# Reading a nanobody interface on a nucleotidyltransferase domain protein

The target is a polymerase beta nucleotidyltransferase domain-containing protein from Bacteria candidate phyla: MVKIKFSDEKLKKIAENYGLIEVYLFGSKITGYEREGSDLDVAVRFQNGLPAIAQRGKIYGDIFADLSSVFKGEKVDLSFIEETPLHLQFKIVAQGEMIYSKEKIKSLNFLEKIVNQYRDYKFFIDEYFQGVLARKI

The starting binder is a 119-residue nanobody: EVQLVESGGGLVQAGGSLRLSCAASGFPVSLHNVGWYRQAPGKQRVVVASIDVLGVTRYANSVKGRFTISRDNAKNTVYLQMNSLKPEDTAVYYCARPNAKDGVLEQSWGQGTQVTVSS

Modelled complex:
Amino acid sequence: MVKIKFSDEKLKKIAENYGLIEVYLFGSKITGYEREGSDLDVAVRFQNGLPAIAQRGKIYGDIFADLSSVFKGEKVDLSFIEETPLHLQFKIVAQGEMIYSKEKIKSLNFLEKIVNQYRDYKFFIDEYFQGVLARKI
Amino acid sequence: EVQLVESGGGLVQAGGSLRLSCAASGFPVSLHNVGWYRQAPGKQRVVVASIDVLGVTRYANSVKGRFTISRDNAKNTVYLQMNSLKPEDTAVYYCARPNAKDGVLEQSWGQGTQVTVSS
Repeated sequence: MVKIKFSDEKLKKIAENYGLIEVYLFGSKITGYEREGSDLDVAVRFQNGLPAIAQRGKIYGDIFADLSSVFKGEKVDLSFIEETPLHLQFKIVAQGEMIYSKEKIKSLNFLEKIVNQYRDYKFFIDEYFQGVLARKI
Repeated sequence: EVQLVESGGGLVQAGGSLRLSCAASGFPVSLHNVGWYRQAPGKQRVVVASIDVLGVTRYANSVKGRFTISRDNAKNTVYLQMNSLKPEDTAVYYCARPNAKDGVLEQSWGQGTQVTVSS
């Protein structure tokens, strides 16, 4: 993992301005199982849910610009956690690093929720594939 | 304070086995991604294996099938079982976790333990 510098003060101000409850870094730069020239994967979660669809594109662009100024020298790839599928949500919260939390207990509750949902999903998928394999000769 | 202490390294003949231990303090290993890394002489430190919050493991291709990462949450310890060792596995082995502190996200490293595999 490459060392990543950011301004805590700027990050907190951005999170407060946009109503973010968490900011995560994730992906190959964090896990070290890298592709050369990879982007810095950044994910955010909104305290009160996704912005309304009509405003979401502008808010995405504004957050992207502000976060790019926090991670100078990095090519930022921004995700809204609420828009991502469960397996990516799991990668973000369980394999990523939380660099900001407005309310740490709420963030831990979210982690537990995603881990439990992913465990249930994986159990179901594994059981389904075992059933499929059992029907084959 | 986040601390990681590796042990279990040594000299072993090719084909042999070693088990490395990473004793962690200042954080629970069950709530963090923890990885084993190695640095061969004159080379960069590279990931070998990792274990996530769910206990899902991941391995570098060069060690897949030979190495097994595991953890004991009660002992707050992460292990690397290394089987079928080869001379190219010779390196200093480190355990680490990502740590975000004072506006910096970087690995918190242990001191390392030497593994030497003789032919």

The site takes in the target's N-terminal stretch from M1 to D8, a segment from I30 to E34, a strand carrying E97, and a helical surface including F90, A94, Q95, V115 and Y118. Numbering is sequential along each chain and follows no antibody scheme.

Each variant makes one edit to the parent sequence, the best design so far, and edits are dropped unless described as kept. All structures and outcomes here are computed predictions, untested by experiment.

## CDR3 and the target's N terminus

What does G103→T do in CDR3? It is predicted to be severely damaging. The glycine backbone hydrogen-bonds to target D8 and the backbone of target F6, whereas the threonine variant cannot be placed reliably. A side chain may crowd this close approach or disfavor the loop's shape.

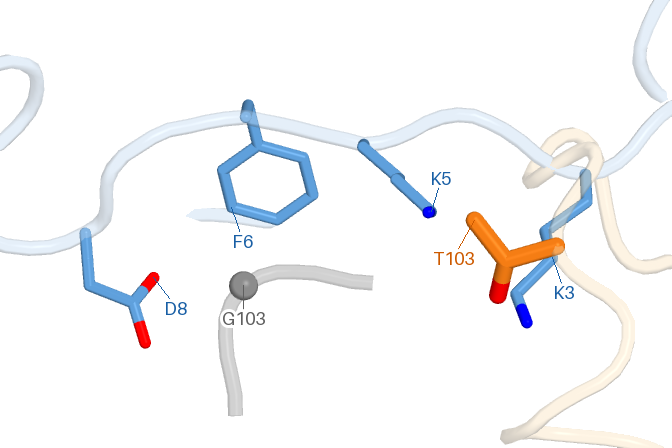
G103→T laid onto the parent's pose, with the old residue gray, the new one orange, and target K3, K5, F6 and D8 blue. Only one of the repeated predictions is pictured each time, with dashes for its possible hydrogen bonds; the text counts only contacts that most of the models share.

How does E106→Y fare? This variant is predicted to bind more weakly. The glutamate lies against target K3 and forms a salt bridge with it; with tyrosine, the binding arrangement becomes uncertain. Losing the charge pair is a plausible cause.

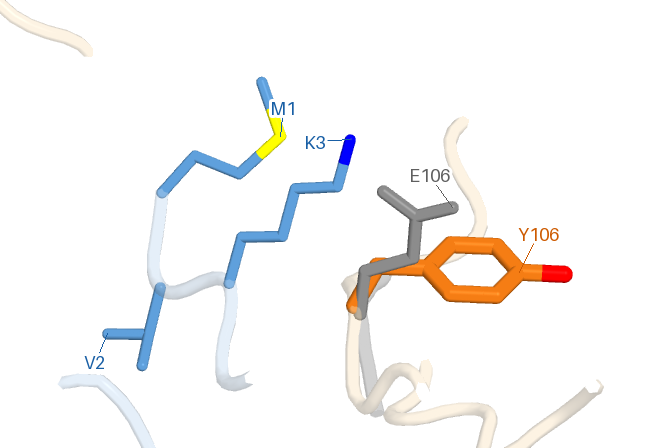
E106→Y beside target M1, V2 and K3.

## CDR1 and CDR2 around target Q95

What happens with N33→R in CDR1? The edit is predicted to be tolerated, with no clear gain. Asparagine hydrogen-bonds to the backbone of target A94 and Q95, while arginine only grazes target I30, T31 and Y33. Those bonds may be dispensable, or offset by a new contact between binder V53 and target V115.

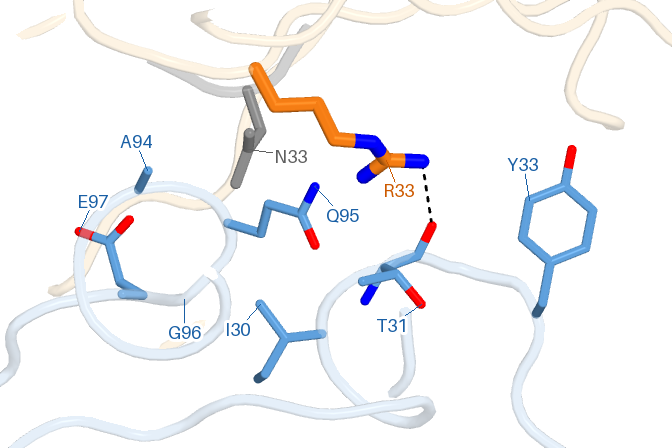
N33→R among target I30, T31, Y33, A94 and Q95.

And N33→Y at the same position? It is predicted to boost binding, and it is kept in the parent sequence. Tyrosine trades the hydrogen bonds for packing against target T31 and Q95. Binder V47 gains contact with target G32, and binder P98 and L105 with target I30, though P98 leaves target M1. The broad ring may seat the nanobody more snugly.

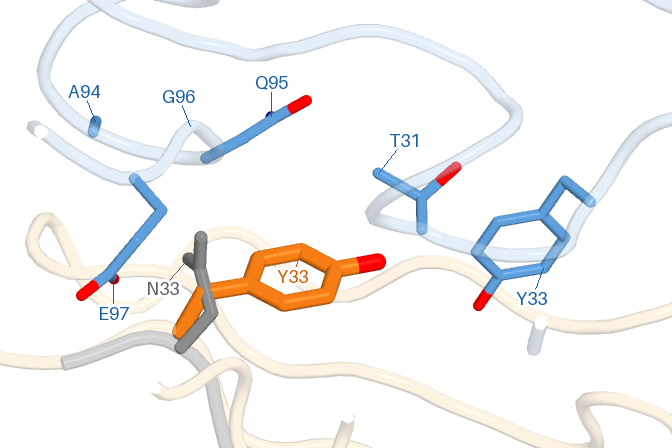
N33→Y with target T31, Y33, A94 and Q95.

What follows from D52→H in CDR2? It is predicted to diminish binding. Aspartate touches target F90 and Q95 and hydrogen-bonds to the latter, while histidine retains only the Q95 packing. A compact carboxylate probably suits the glutamine better. Farther away, binder E106 loses its salt bridge to target K3.

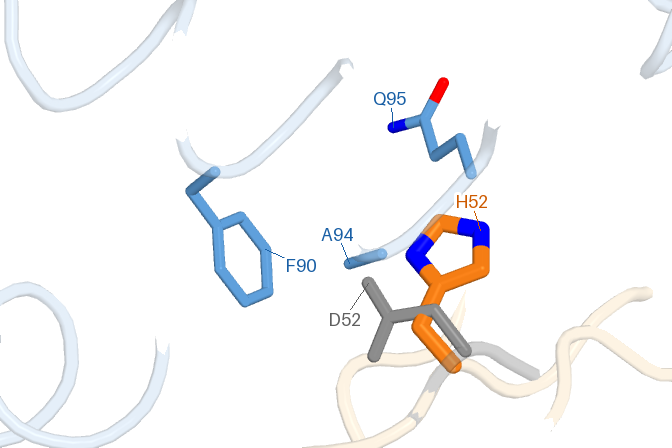
D52→H near target F90, A94 and Q95.

## Nonpolar contacts in CDR3 and CDR2

Does L105→F change anything? Predicted binding is about the same, so leucine stays. Both residues nestle against target I4, L25, I30 and E97 and share a backbone hydrogen bond with I4. This mostly hydrophobic patch seems to accept either shape, although the salt bridge from binder E106 to target K3 disappears.

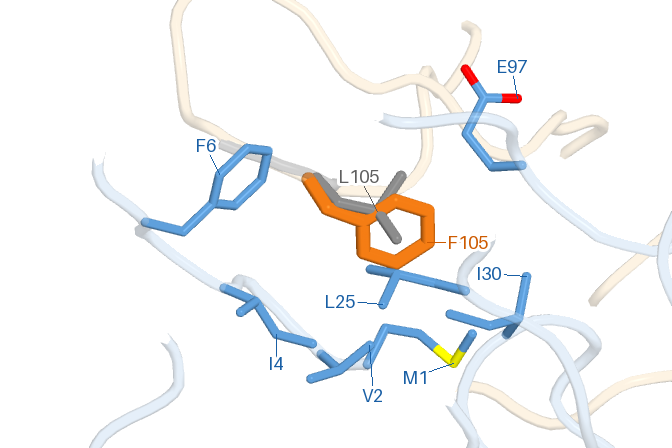
L105→F amid target I4, L25, I30 and E97.

What does one extra carbon do in V53→I? The variant is predicted to bind more tightly and is kept as the parent sequence. Isoleucine still rests on target A94 and adds a backbone-to-backbone hydrogen bond with it. Binder L54 gains target A94 and V115 while leaving R119. Closer seating of CDR2 may outweigh the loss of contacts from binder D52 to target F90 and binder A100 to target I99.

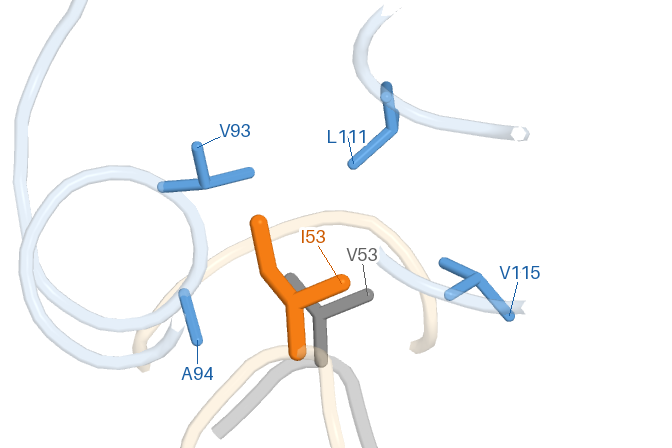
V53→I facing target V93, A94, L111 and V115.

## Along CDR3

How does G103→R behave, with target D8 nearby? It is predicted to diminish binding sharply. Where glycine bonds through its backbone to target F6 and D8, arginine yields no trustworthy pose. An opposite charge apparently cannot make up for glycine's small size or flexibility.

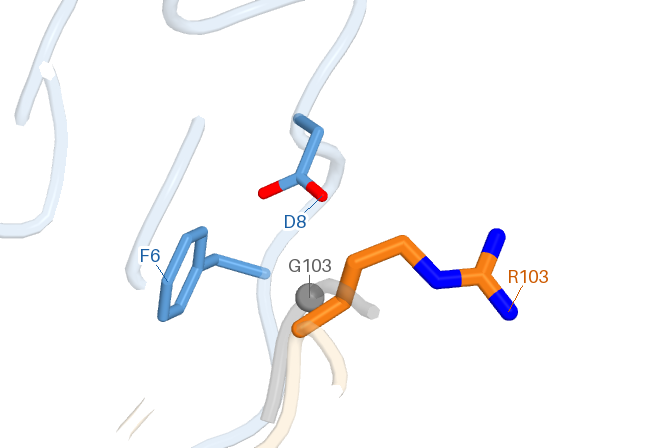
G103→R next to target F6 and D8.

What comes of A100→P? Much weaker binding is predicted. Alanine only brushes target E97 and I99, and proline only E97, yet the whole pose shifts. Binder I53 loses its hydrogen bond to target A94, binder L54 leaves A94, and binder L105 leaves target I4. Proline's constrained backbone probably reshapes the loop.

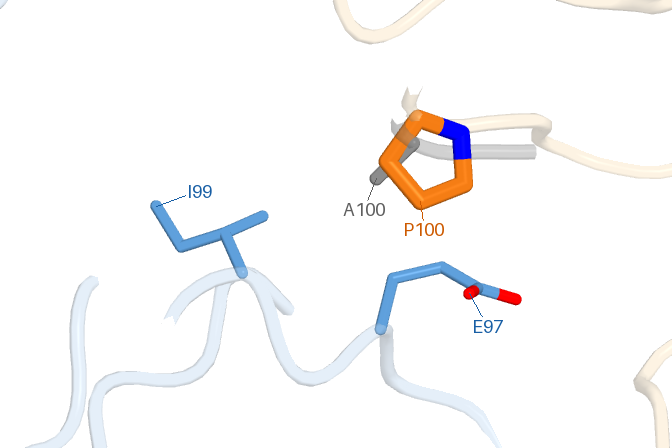
A100→P by target E97 and I99.

What about Q107→I? It is predicted to be highly damaging. Both side chains touch target M1, so the local contact does not explain the result. Some contacts appear, including binder W109 with target M1, but target A94 loses its hydrogen bond to binder I53 and its packing with binder L54, which may matter more.

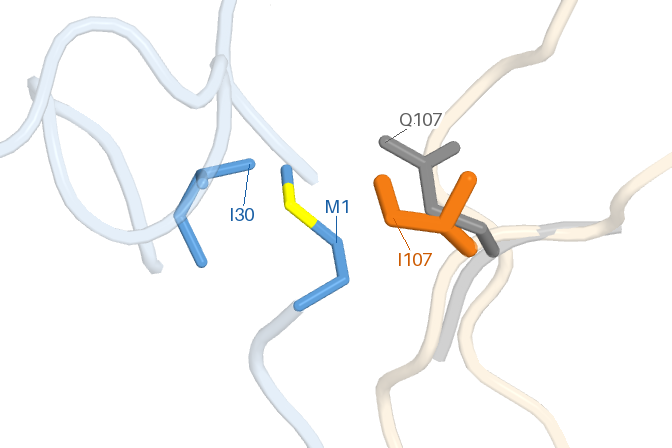
Q107→I alongside target M1 and I30.

How does the interface respond to L105→R? Predicted binding falls steeply. In the parent sequence, leucine sits among target M1, I4, L25, I30 and E97; with arginine, no dependable complex emerges. Burying a charge among those nonpolar side chains is likely costly, even with E97 close by.

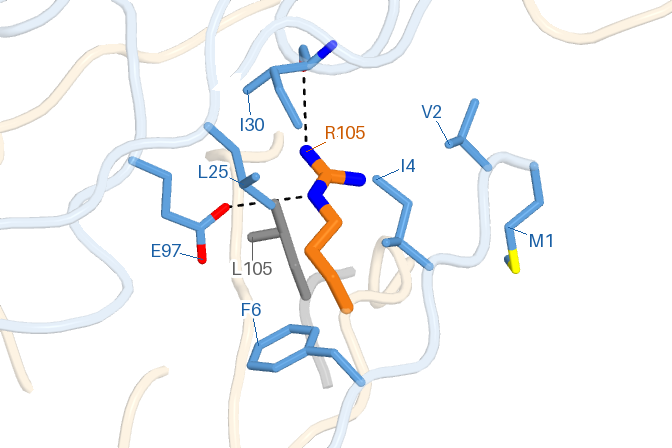
L105→R with target M1, I4, L25, I30 and E97.

## Around target I30 to Y33 and A94 to E97

What is the effect of Y33→V in the binder's CDR1? The variant is predicted to bind far more weakly. Valine still meets target Q95 but no longer reaches T31. Target A94 also loses its packing with binder D52 and L54 and its hydrogen bond to binder I53, suggesting that the tyrosine helps position CDR2.

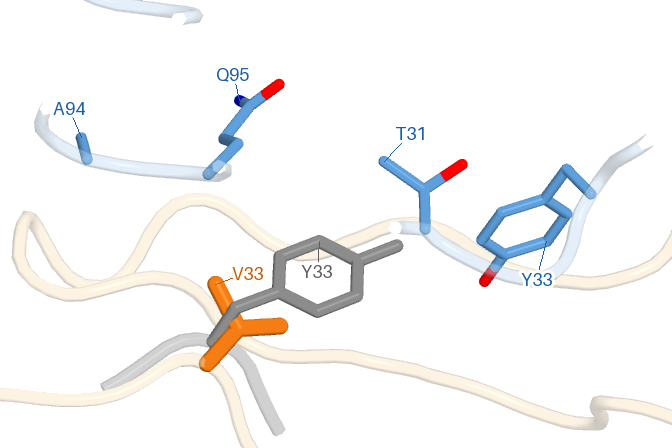
Binder Y33→V opposite target T31, Y33, A94 and Q95.

What does R97→M do at the base of CDR3? It is predicted to be very damaging. Binder R97 forms a salt bridge with target E97, while methionine finds no lasting partner on the target. The positive charge is probably what counts.

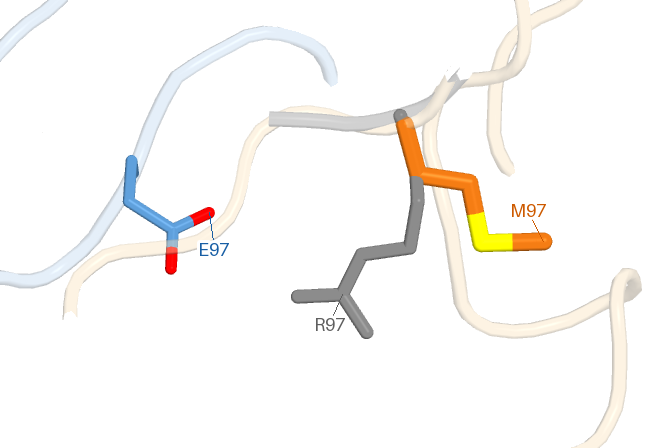
Binder R97→M across from target E97.

And next door, P98→H? A large drop in binding is predicted. Histidine preserves proline's contacts with target I30 and E97 and adds a hydrogen bond to the I30 backbone. However, binder R97 loses its salt bridge, and CDR2 loosens at target A94. The new bond seems a poor exchange for proline's shaping of the loop.

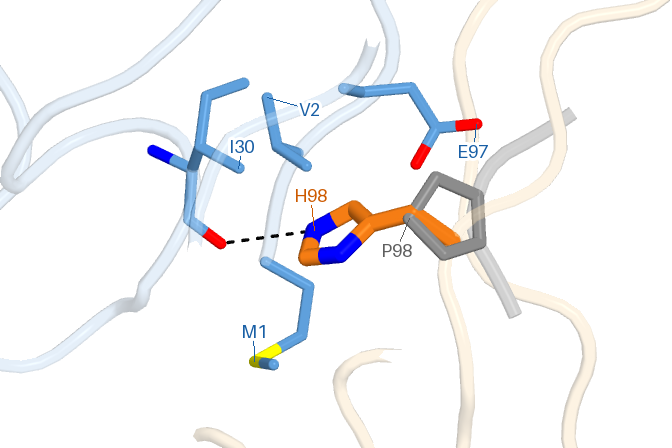
P98→H near target M1, V2, I30 and E97.

How does R58→L turn out in CDR2? It is predicted to diminish binding greatly. Arginine lies against target Y33 and makes a backbone hydrogen bond with it, whereas leucine holds no consistent contact. CDR2 also loses part of its hold on target A94, despite new contacts with target F90 and V115. Leucine may lack the reach to cover the tyrosine.

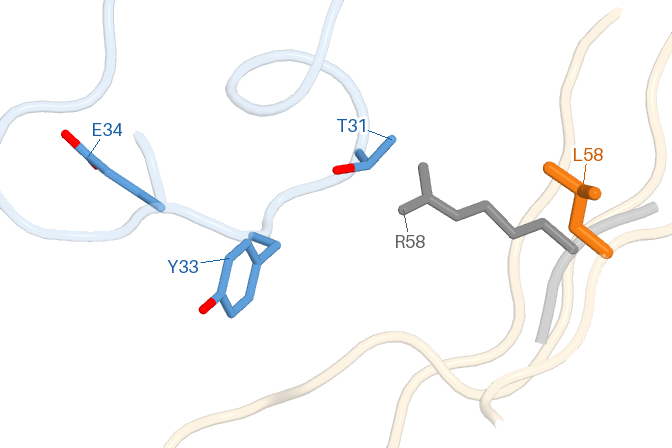
R58→L beside target T31, Y33 and E34.

What does a different ring, Y33→H, do in the binder? Binding is predicted to be much weaker. Histidine touches target T31 and Q95 just as tyrosine does, so those contacts do not explain the gap. Target A94 again loses the hydrogen bond from binder I53 and the packing from L54, hinting that the smaller ring seats CDR2 differently.

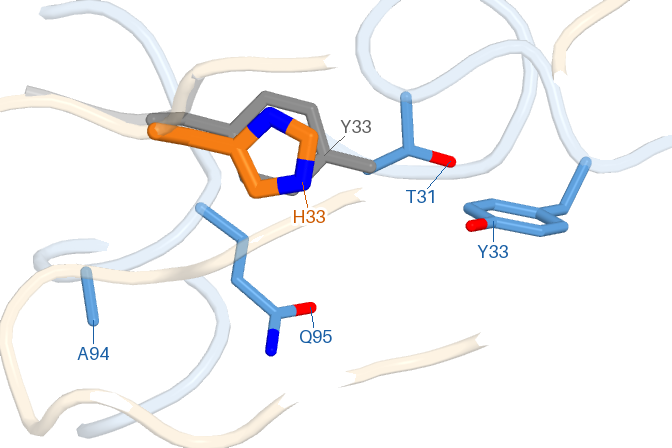
Binder Y33→H with target T31, Y33, A94 and Q95.

## The middle of CDR3

What results from N99→R? The edit is predicted to be strongly damaging. Either residue merely skims target E97, and binder A100 actually gains a backbone hydrogen bond to target E97 and packing against target I99. The contacts leave this outcome unexplained.

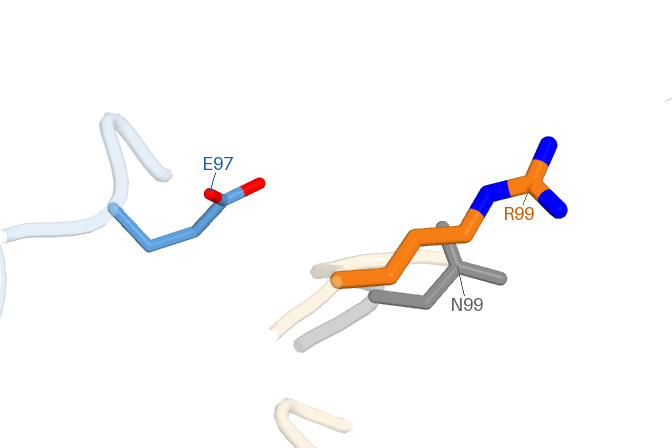
Binder N99→R near target E97.

How does G103→Q compare with the parent sequence? It is predicted to bind far more weakly. Glycine's backbone bonds to target F6 and D8 give way to an uncertain pose. Threonine, arginine and glutamine behave alike here, which points to limited space or a backbone shape that needs glycine.

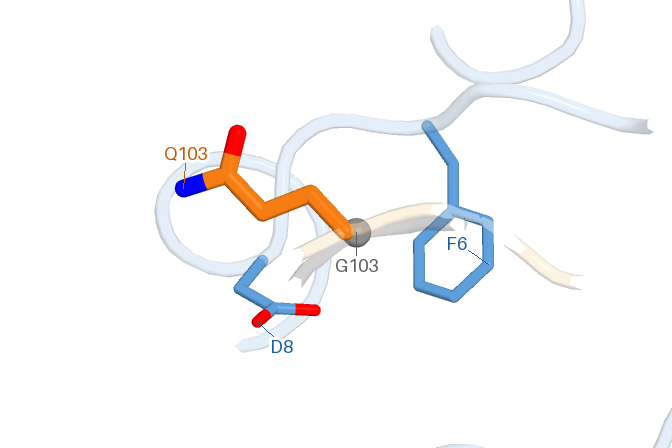
G103→Q beside target F6 and D8.

## What this target wants from a binder

The best design carries N33→Y and V53→I and is predicted to bind far more tightly than the start, with a confidently modelled interface: EVQLVESGGGLVQAGGSLRLSCAASGFPVSLHYVGWYRQAPGKQRVVVASIDILGVTRYANSVKGRFTISRDNAKNTVYLQMNSLKPEDTAVYYCARPNAKDGVLEQSWGQGTQVTVSS

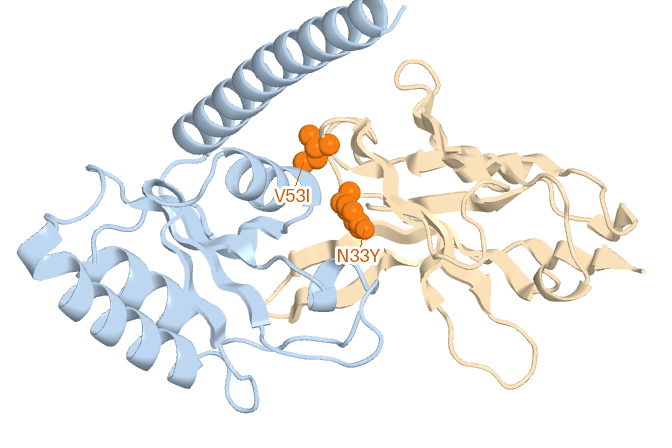
The final complex, with the target pale blue, the binder pale orange, and the side chains from N33→Y and V53→I as orange spheres.

The predictions favor a CDR3 that runs backbone to backbone with the target's N-terminal stretch. It needs glycine at binder position 103, a large hydrophobic residue such as leucine or phenylalanine at 105, and glutamate at 106 for target K3. At its base, binder R97 pairs with target E97, and binder P98 meets target I30.

In the other loops, they favor tyrosine at binder position 33 against target T31 and Q95, and aspartate at 52 to hydrogen-bond with Q95. Nonpolar binder I53 and L54 cover the helical surface around target A94, while binder S50 and R58 hold target Y33.

The predictions argue against replacing binder G103, putting arginine at 105, removing the salt-bridging side chains, or shrinking binder Y33 or R58. Even peripheral binder N99, A100 and Q107 deserve caution. Several damaging edits loosen CDR2 at target A94 from elsewhere in the binder, so each edit is best judged across the whole interface.